Designing a nanobody against a YCII-related domain

A lone arginine on a strand stands out in the otherwise helical site considered here, on a YCII-related domain-containing protein. The binder is a nanobody with three binding loops, CDR1 to CDR3, and both chains are numbered sequentially. Every structure and outcome below comes from computation, not experiment.

Target sequence: MFIANLKYKKSLEEVNKVLESHLEYLDKYYKKGKFICSGRRFFPEMGGIILFNSDNLEEAKKIMYEDPFYTEEIADYEIIEFEAKIYDEKFSDFLISK

Starting nanobody: QVQLQESGGGLVQAGGSLRLSCAASGNEFGFPVMGWYRQAPGKERELVASITRIRRTNYADSVKGRFTISRDNAKNTVYLQMNSLKPEDTAVYYCAASEHWRAGSPNYGEDFYDYWGQGTQVTVSS

Predicted starting complex, target first:
Amino acid sequence: MFIANLKYKKSLEEVNKVLESHLEYLDKYYKKGKFICSGRRFFPEMGGIILFNSDNLEEAKKIMYEDPFYTEEIADYEIIEFEAKIYDEKFSDFLISK
Amino acid sequence: QVQLQESGGGLVQAGGSLRLSCAASGNEFGFPVMGWYRQAPGKERELVASITRIRRTNYADSVKGRFTISRDNAKNTVYLQMNSLKPEDTAVYYCAASEHWRAGSPNYGEDFYDYWGQGTQVTVSS
Repeated sequence: MFIANLKYKKSLEEVNKVLESHLEYLDKYYKKGKFICSGRRFFPEMGGIILFNSDNLEEAKKIMYEDPFYTEEIADYEIIEFEAKIYDEKFSDFLISK
Repeated sequence: QVQLQESGGGLVQAGGSLRLSCAASGNEFGFPVMGWYRQAPGKERELVASITRIRRTNYADSVKGRFTISRDNAKNTVYLQMNSLKPEDTAVYYCAASEHWRAGSPNYGEDFYDYWGQGTQVTVSS
């Protein structure tokens, strides 16, 4: 399971110009069942968070590099892989079966 | 402070058309989901149409093919074009908005919406 940690490197005005394309990208991967949750990051600075599933780190990077925020250089990306060991019962539907 | 202001209601003959507008303020990125609900006298408030920021739509069966929801993201405004109006369309029409969305078609329940307008009366006479 992965977290993409996005740090904006352009103004909010520049972000807004690409926002609709970014939202279309998000919708595509939510429909594929890859994306779980995403939103605005407020601390330590403005950016975004995407929680998602991927088969491996290489696929995860490929998915992130499709983001209009990546291709238009709106944000820098940190990709964090983790294992969901302890989770709320309501979260179980988002876990990939073997 | 979030505010939703409806306009464009009024009296129209059956078969006629009206266009409702809802201007939203107080959200710097605009609302991910906006919609129109209506409430006729003595009835529960019901969904008419909803739209996401990427213009995915959902319609009540009773208005499909007659009503079109659209939005202008730059103006943070949602519109409802109502054609082929029937006396059964007579209601107070409410604009609604949410700060969140779920991916896919916006077929959300009323409790999903965070903000509501004051309403605009639409009256369709025979």

The starting design has no reliable modelled pose. All changes are made in the nanobody, and each variant is built on and compared with the running best.

1. What does E28I + A103Y do to the starting design? The pair is predicted to stabilize the complex and becomes the running best. A pose emerges in which CDR1's I28 grazes target N16 and CDR3's Y103 rests against target D27 and Y30. Shedding an acid near an acidic helix or adding an aromatic surface could each help.

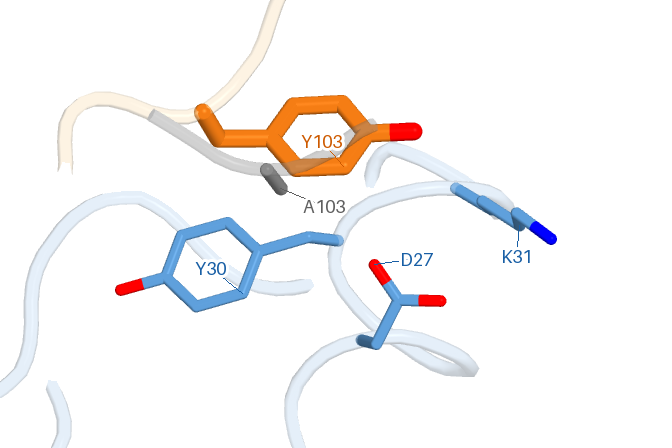
A103Y beside target D27, Y30 and K31, with the old side chain gray, the new one orange and target residues blue. The close-ups each come from a single predicted structure, whose polar contacts are dashed; the text counts only contacts that most of the models share.

2. How does R56I + Y103E fare? It is predicted to be severely damaging. CDR2's R56 had formed a salt bridge with target D27, despite lying near the like charge of target K31. The variant, which has no reliable pose, removes that bridge and swaps the Y103 ring for an acid that may repel target D27.

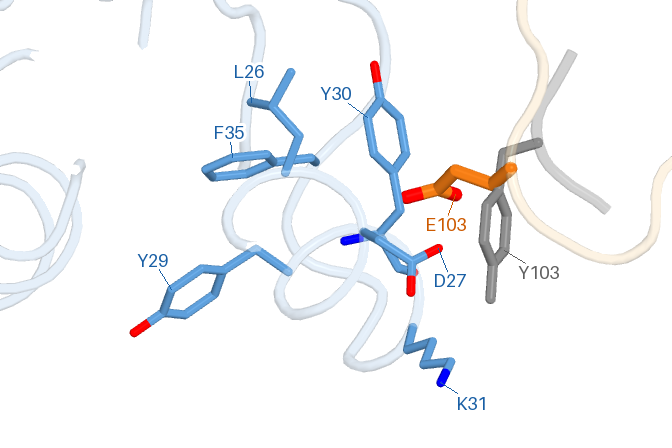
Y103E overlaid on the earlier pose, near target D27, Y30 and K31.

3. What follows from R53I in CDR2? The change is predicted to be tolerated, without displacing the running best. Isoleucine touches target L23 as arginine did, though nanobody W101 loses its contact there. Arginine's charge appears dispensable at this position.

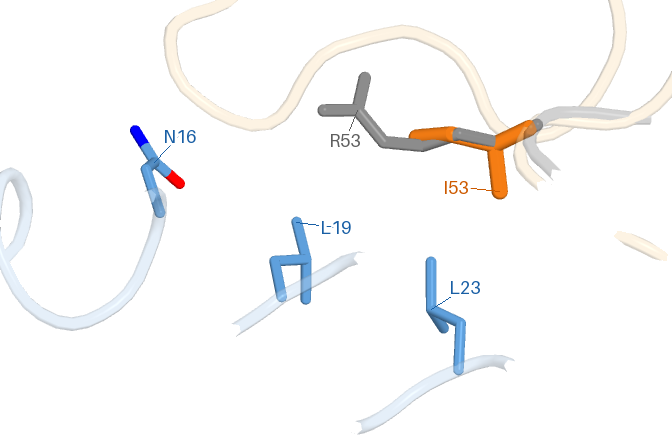
R53I with target N16, L19 and L23.

4. What about I54R + R55K, also in CDR2? These are predicted to destabilize the complex greatly, leaving no dependable pose. I54 had nestled against target L23, E24 and D27, while R55 paired with target E20. Lysine keeps the positive charge, so suspicion falls mainly on position 54.

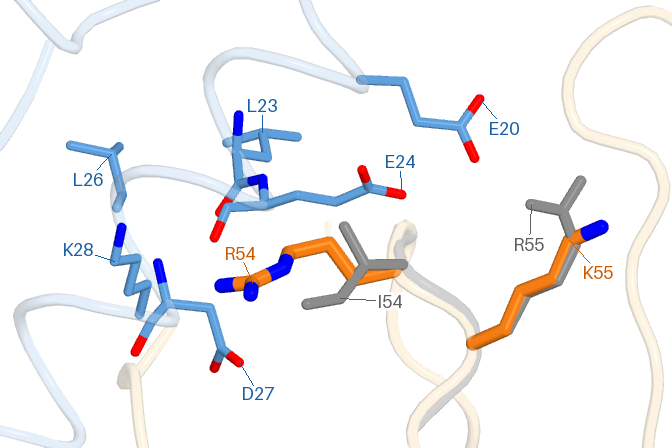
I54R + R55K overlaid on the earlier pose, near target E20, L23, E24 and D27.

5. How does R56F + Y103K compare? It is predicted to be highly damaging, and no convincing pose remains. The R56 salt bridge to target D27 and the Y103 ring against target Y30 are removed together, so neither loss can be blamed alone.

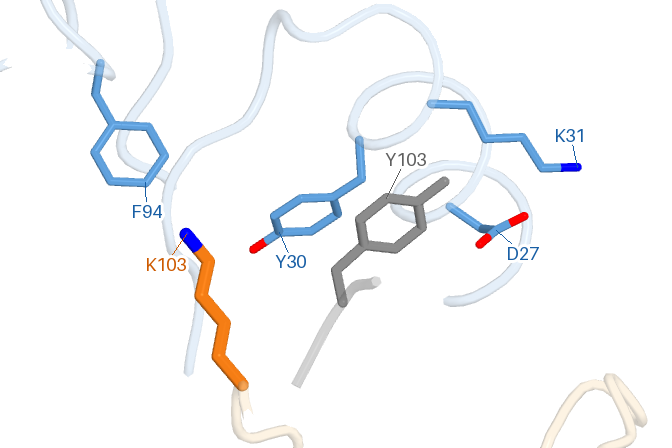
Y103K overlaid on the earlier pose, near target D27, Y30 and K31.

6. What happens with I28A + R56Y? The pair is predicted to be tolerated, and the running best stays. A28 makes a backbone hydrogen bond to target N16, which I28 only brushed. Y56 replaces the salt bridge with packing and hydrogen bonds to target D27 and K31, suggesting that a polar aromatic can stand in for arginine.

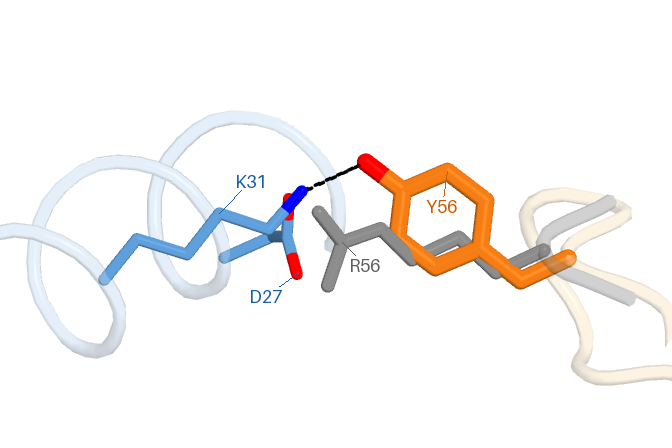
R56Y with target D27 and K31.

7. What is the effect of F29Q in CDR1? It is predicted to destabilize the complex. F29 had lain against target N16, L19 and R40, and with glutamine the pose becomes uncertain. A polar amide is probably a poor cover for the leucine and the hydrocarbon stretches of its neighbors.

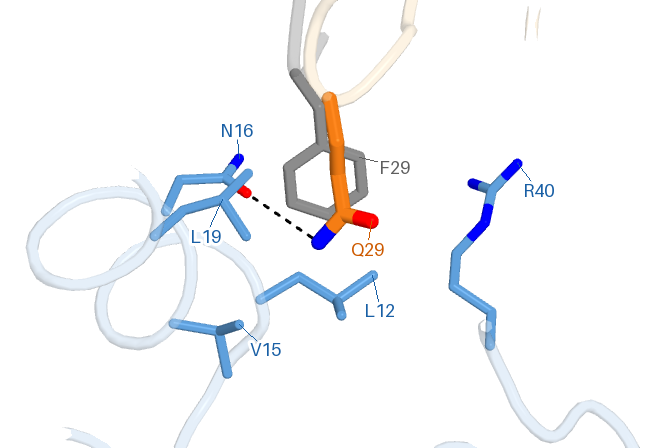
F29Q among target L12, V15, N16, L19 and R40.

8. And F29L at the same position? Leucine is predicted to be tolerated, though it is not adopted. It keeps the contacts with target N16, L19 and R40, while nanobody I28 reaches target L12 and nanobody R53 reaches target L19. Hydrophobic bulk seems to matter more here than aromaticity.

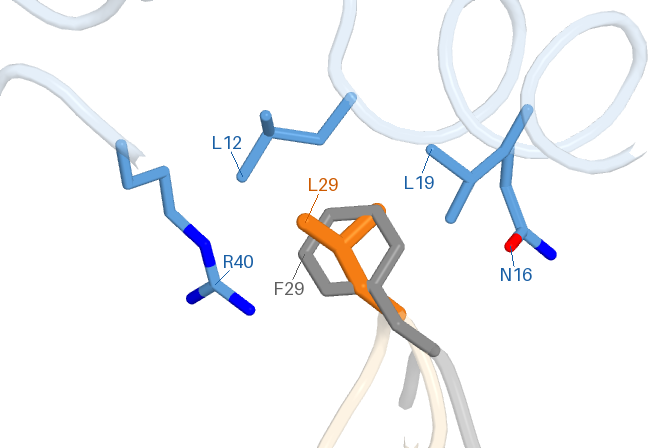
F29L among target L12, N16, L19 and R40.

9. What does I54R do by itself? The change is predicted to be severely damaging, with no trustworthy pose, so it could account for variant 4 alone. Although target E24 and D27 are acidic, a long, charged arginine apparently cannot reproduce isoleucine's fit against them and target L23.

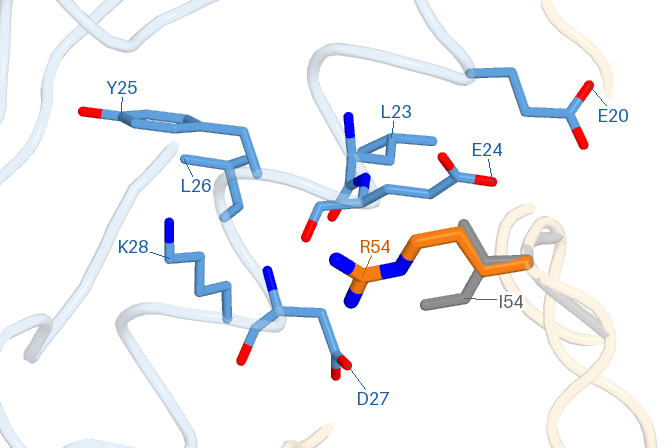
I54R overlaid on the earlier pose, near target L23, E24 and D27.

10. Where does R53Y + N58D lead? This CDR2 pair is predicted to be advantageous and becomes the running best. Y53 spreads across target L19, E20 and L23, whereas arginine met only L23. Hydrogen bonds also appear from the nanobody's I28 backbone to target N16 and from its framework N73 to target E20. Position 58 makes no lasting contact before or after, so the ring is the likelier contributor, though it is not tested alone.

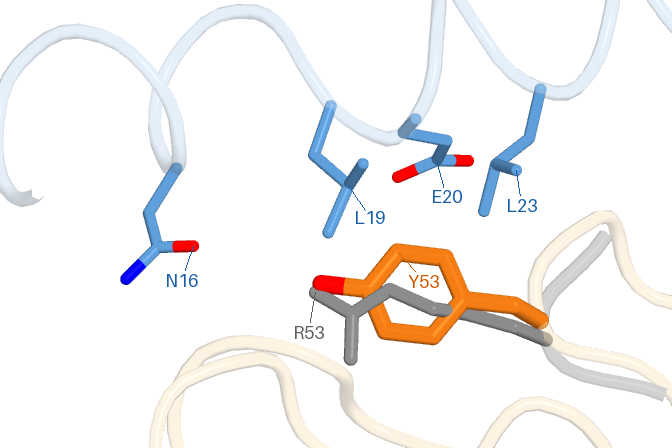
R53Y with target N16, L19, E20 and L23.

11. How does I54F turn out? It is predicted to destabilize the complex sharply, and the pose is no longer credible. Hydrophobicity alone is evidently insufficient: the spot against target L23, E24 and D27 may suit a compact, branched side chain better than a broad ring.

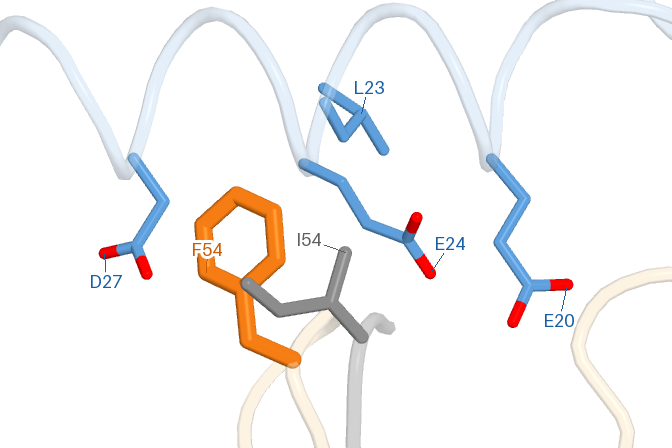
I54F with target E20, L23, E24 and D27.

12. What comes of I54T + Y103H? A strongly damaging effect is predicted, with no settled pose. Threonine is branched like isoleucine but smaller and more polar. Histidine may not reach as far as Y103, which by now hydrogen-bonds to target D27 as well as packing against it and target Y30. Either change could be responsible.

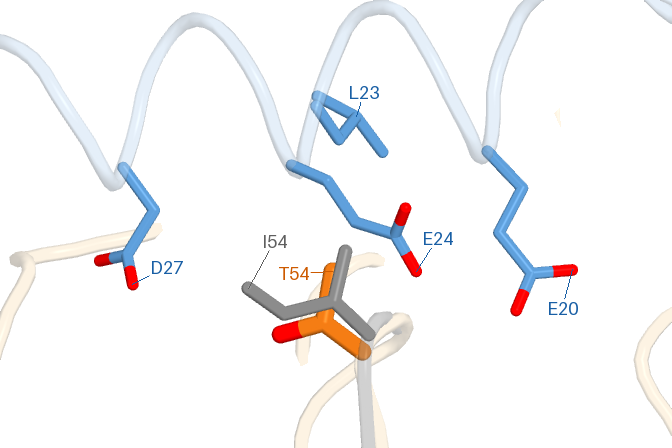
I54T with target E20, L23, E24 and D27.

13. What does Y53F + P106V bring? The pair is predicted to be damaging. F53 still touches target E20 and L23 but loses target L19, while CDR3 position 106 has no steady contact in either form. The missing hydroxyl may matter, but so may the loop rigidity that proline provides.

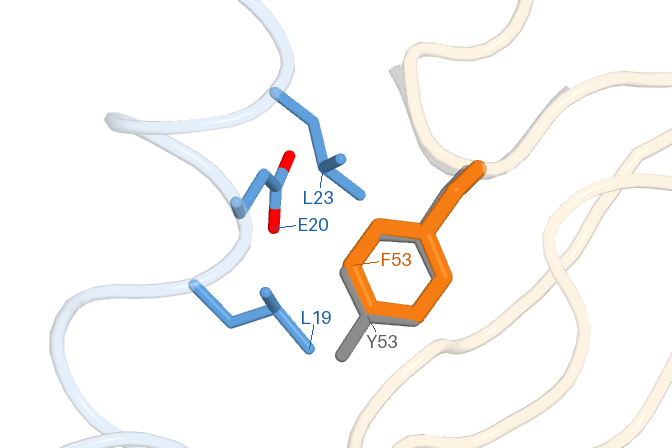
Y53F with target L19, E20 and L23.

14. How about I28T + I54T? Together they are predicted to destabilize the complex markedly, and no reliable pose is found. I28 had bonded to target N16 through its backbone, which threonine could also do. The change shared with variant 12, I54T, is the stronger suspect, perhaps because it covers target L23 less well.

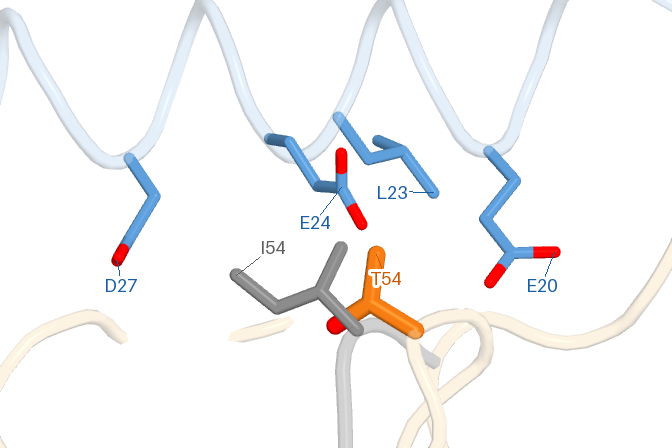
I54T with target E20, L23, E24 and D27.

15. What does R55K do alone? It is predicted to be tolerated, leaving the running best in place. Lysine preserves the salt bridge with target E20, so either basic side chain seems to serve.

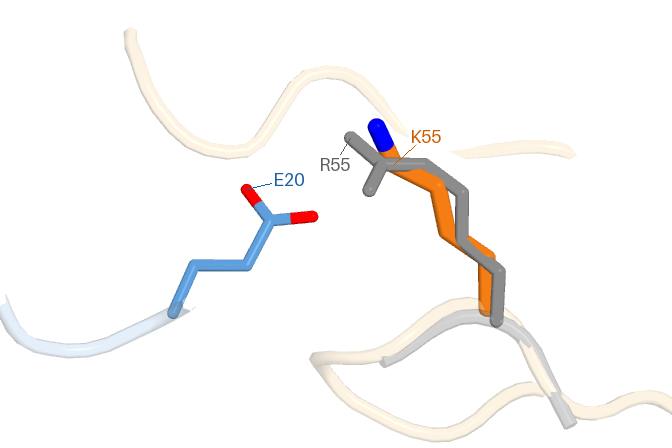
R55K with target E20.

16. And R55Q? Glutamine is predicted to be damaging. It makes no persistent target contact, and the nanobody's I28 backbone also loses its hydrogen bond to target N16. Giving up the link to target E20 plausibly loosens the wider interface.

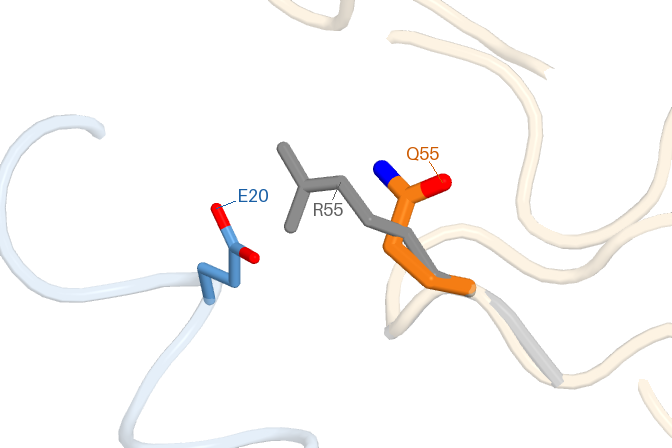
R55Q with target E20.

17. What results from P32L in CDR1? The change is predicted to stabilize the complex and joins the running best. Proline had no steady contact, whereas leucine reaches target L23. Burying more of this hydrophobic residue, already touched by nanobody Y53 and I54, probably explains the gain.

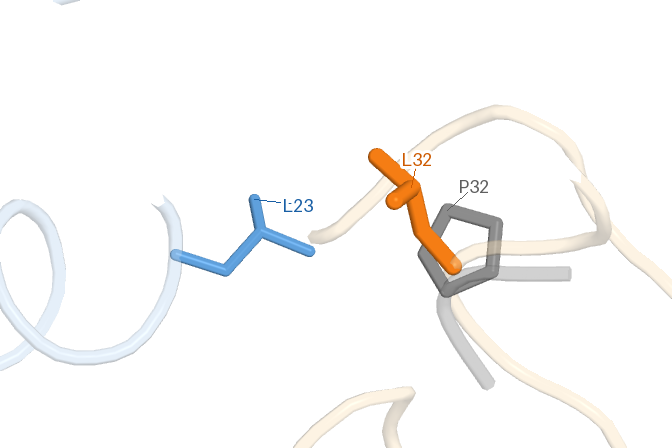
P32L with target L23.

18. How does F29Y + R55H perform? The pair is predicted to be tolerated but is not carried forward. Y29 keeps target L12 and R40, gives up target N16 and L19, and picks up target M46. H55 hydrogen-bonds to target E20, hinting that engaging this acid matters more than a full salt bridge.

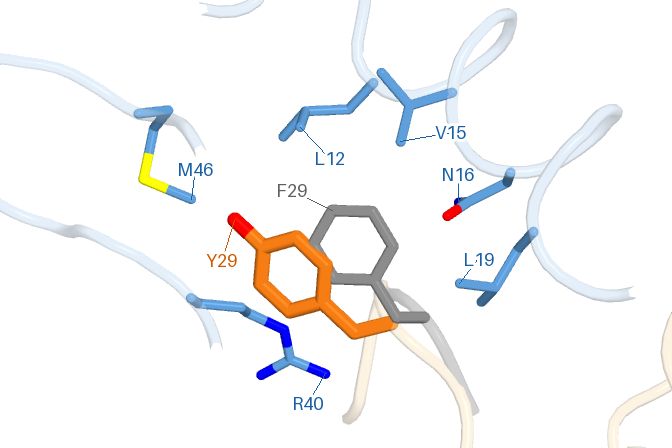
F29Y among target L12, V15, N16, L19, R40 and M46.

19. What is the effect of W101Q in CDR3? It is predicted to be advantageous and becomes the running best. Tryptophan only skimmed target D27, glutamine makes no lasting contact, and nanobody R56 now leans against target K31. The contacts do not clearly explain the gain, though removing a bulky ring may let neighbors settle.

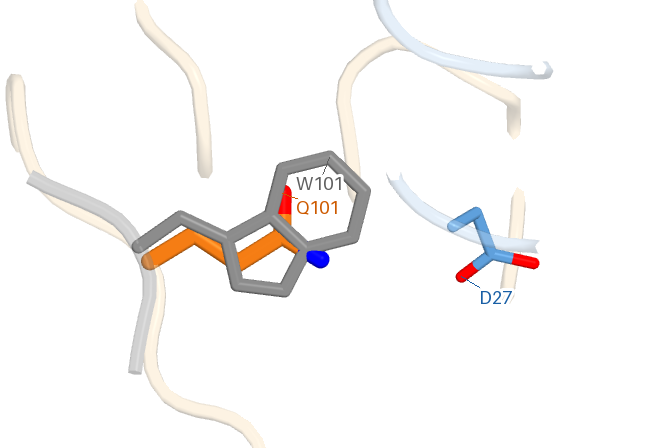
W101Q with target D27.

The best design overall is variant 19, carrying E28I + P32L + R53Y + N58D + W101Q + A103Y. It is predicted to be far more favorable than the start, with a confidently modelled interface.

Final nanobody: QVQLQESGGGLVQAGGSLRLSCAASGNIFGFLVMGWYRQAPGKERELVASITYIRRTDYADSVKGRFTISRDNAKNTVYLQMNSLKPEDTAVYYCAASEHQRYGSPNYGEDFYDYWGQGTQVTVSS

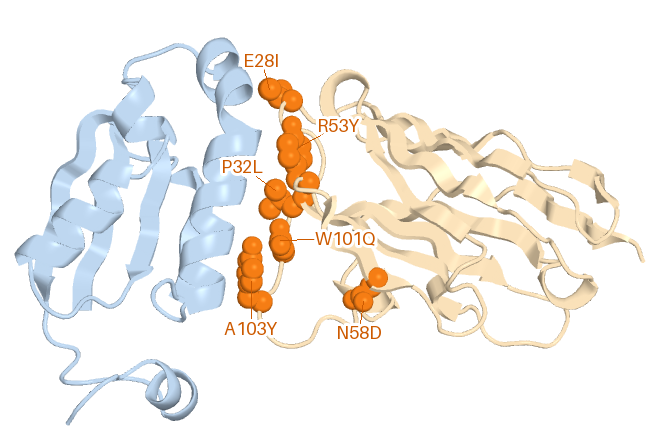
The final complex, with the target pale blue, the nanobody pale orange and side chains that differ from the start as orange spheres.

What does this target want from a binder? The predictions favor hydrophobic cover along its helical face, with polar partners for its charges. Nanobody L32, Y53 and I54 converge on target L23. Position 29 needs a sizeable hydrophobic or aromatic side chain, with phenylalanine spanning target L12, V15, N16, L19 and R40. Nanobody Y103 supplies a ring against target Y30 and a hydrogen bond to target D27.

Around that core, the predictions favor arginine or lysine at nanobody position 55 for target E20, and arginine, or possibly tyrosine, at 56 for target D27. Nanobody E99 forms a salt bridge with target R40, and nanobody N73 hydrogen-bonds to target E20, though neither is varied. Position 28 meets target N16 through its backbone, and 101 does better with glutamine than tryptophan.

Above all, the predictions argue against replacing I54: arginine and phenylalanine are each severely damaging, as are both pairs containing threonine. They also disfavor glutamine at 29 or 55, and giving up Y103, although that is only tried alongside other changes.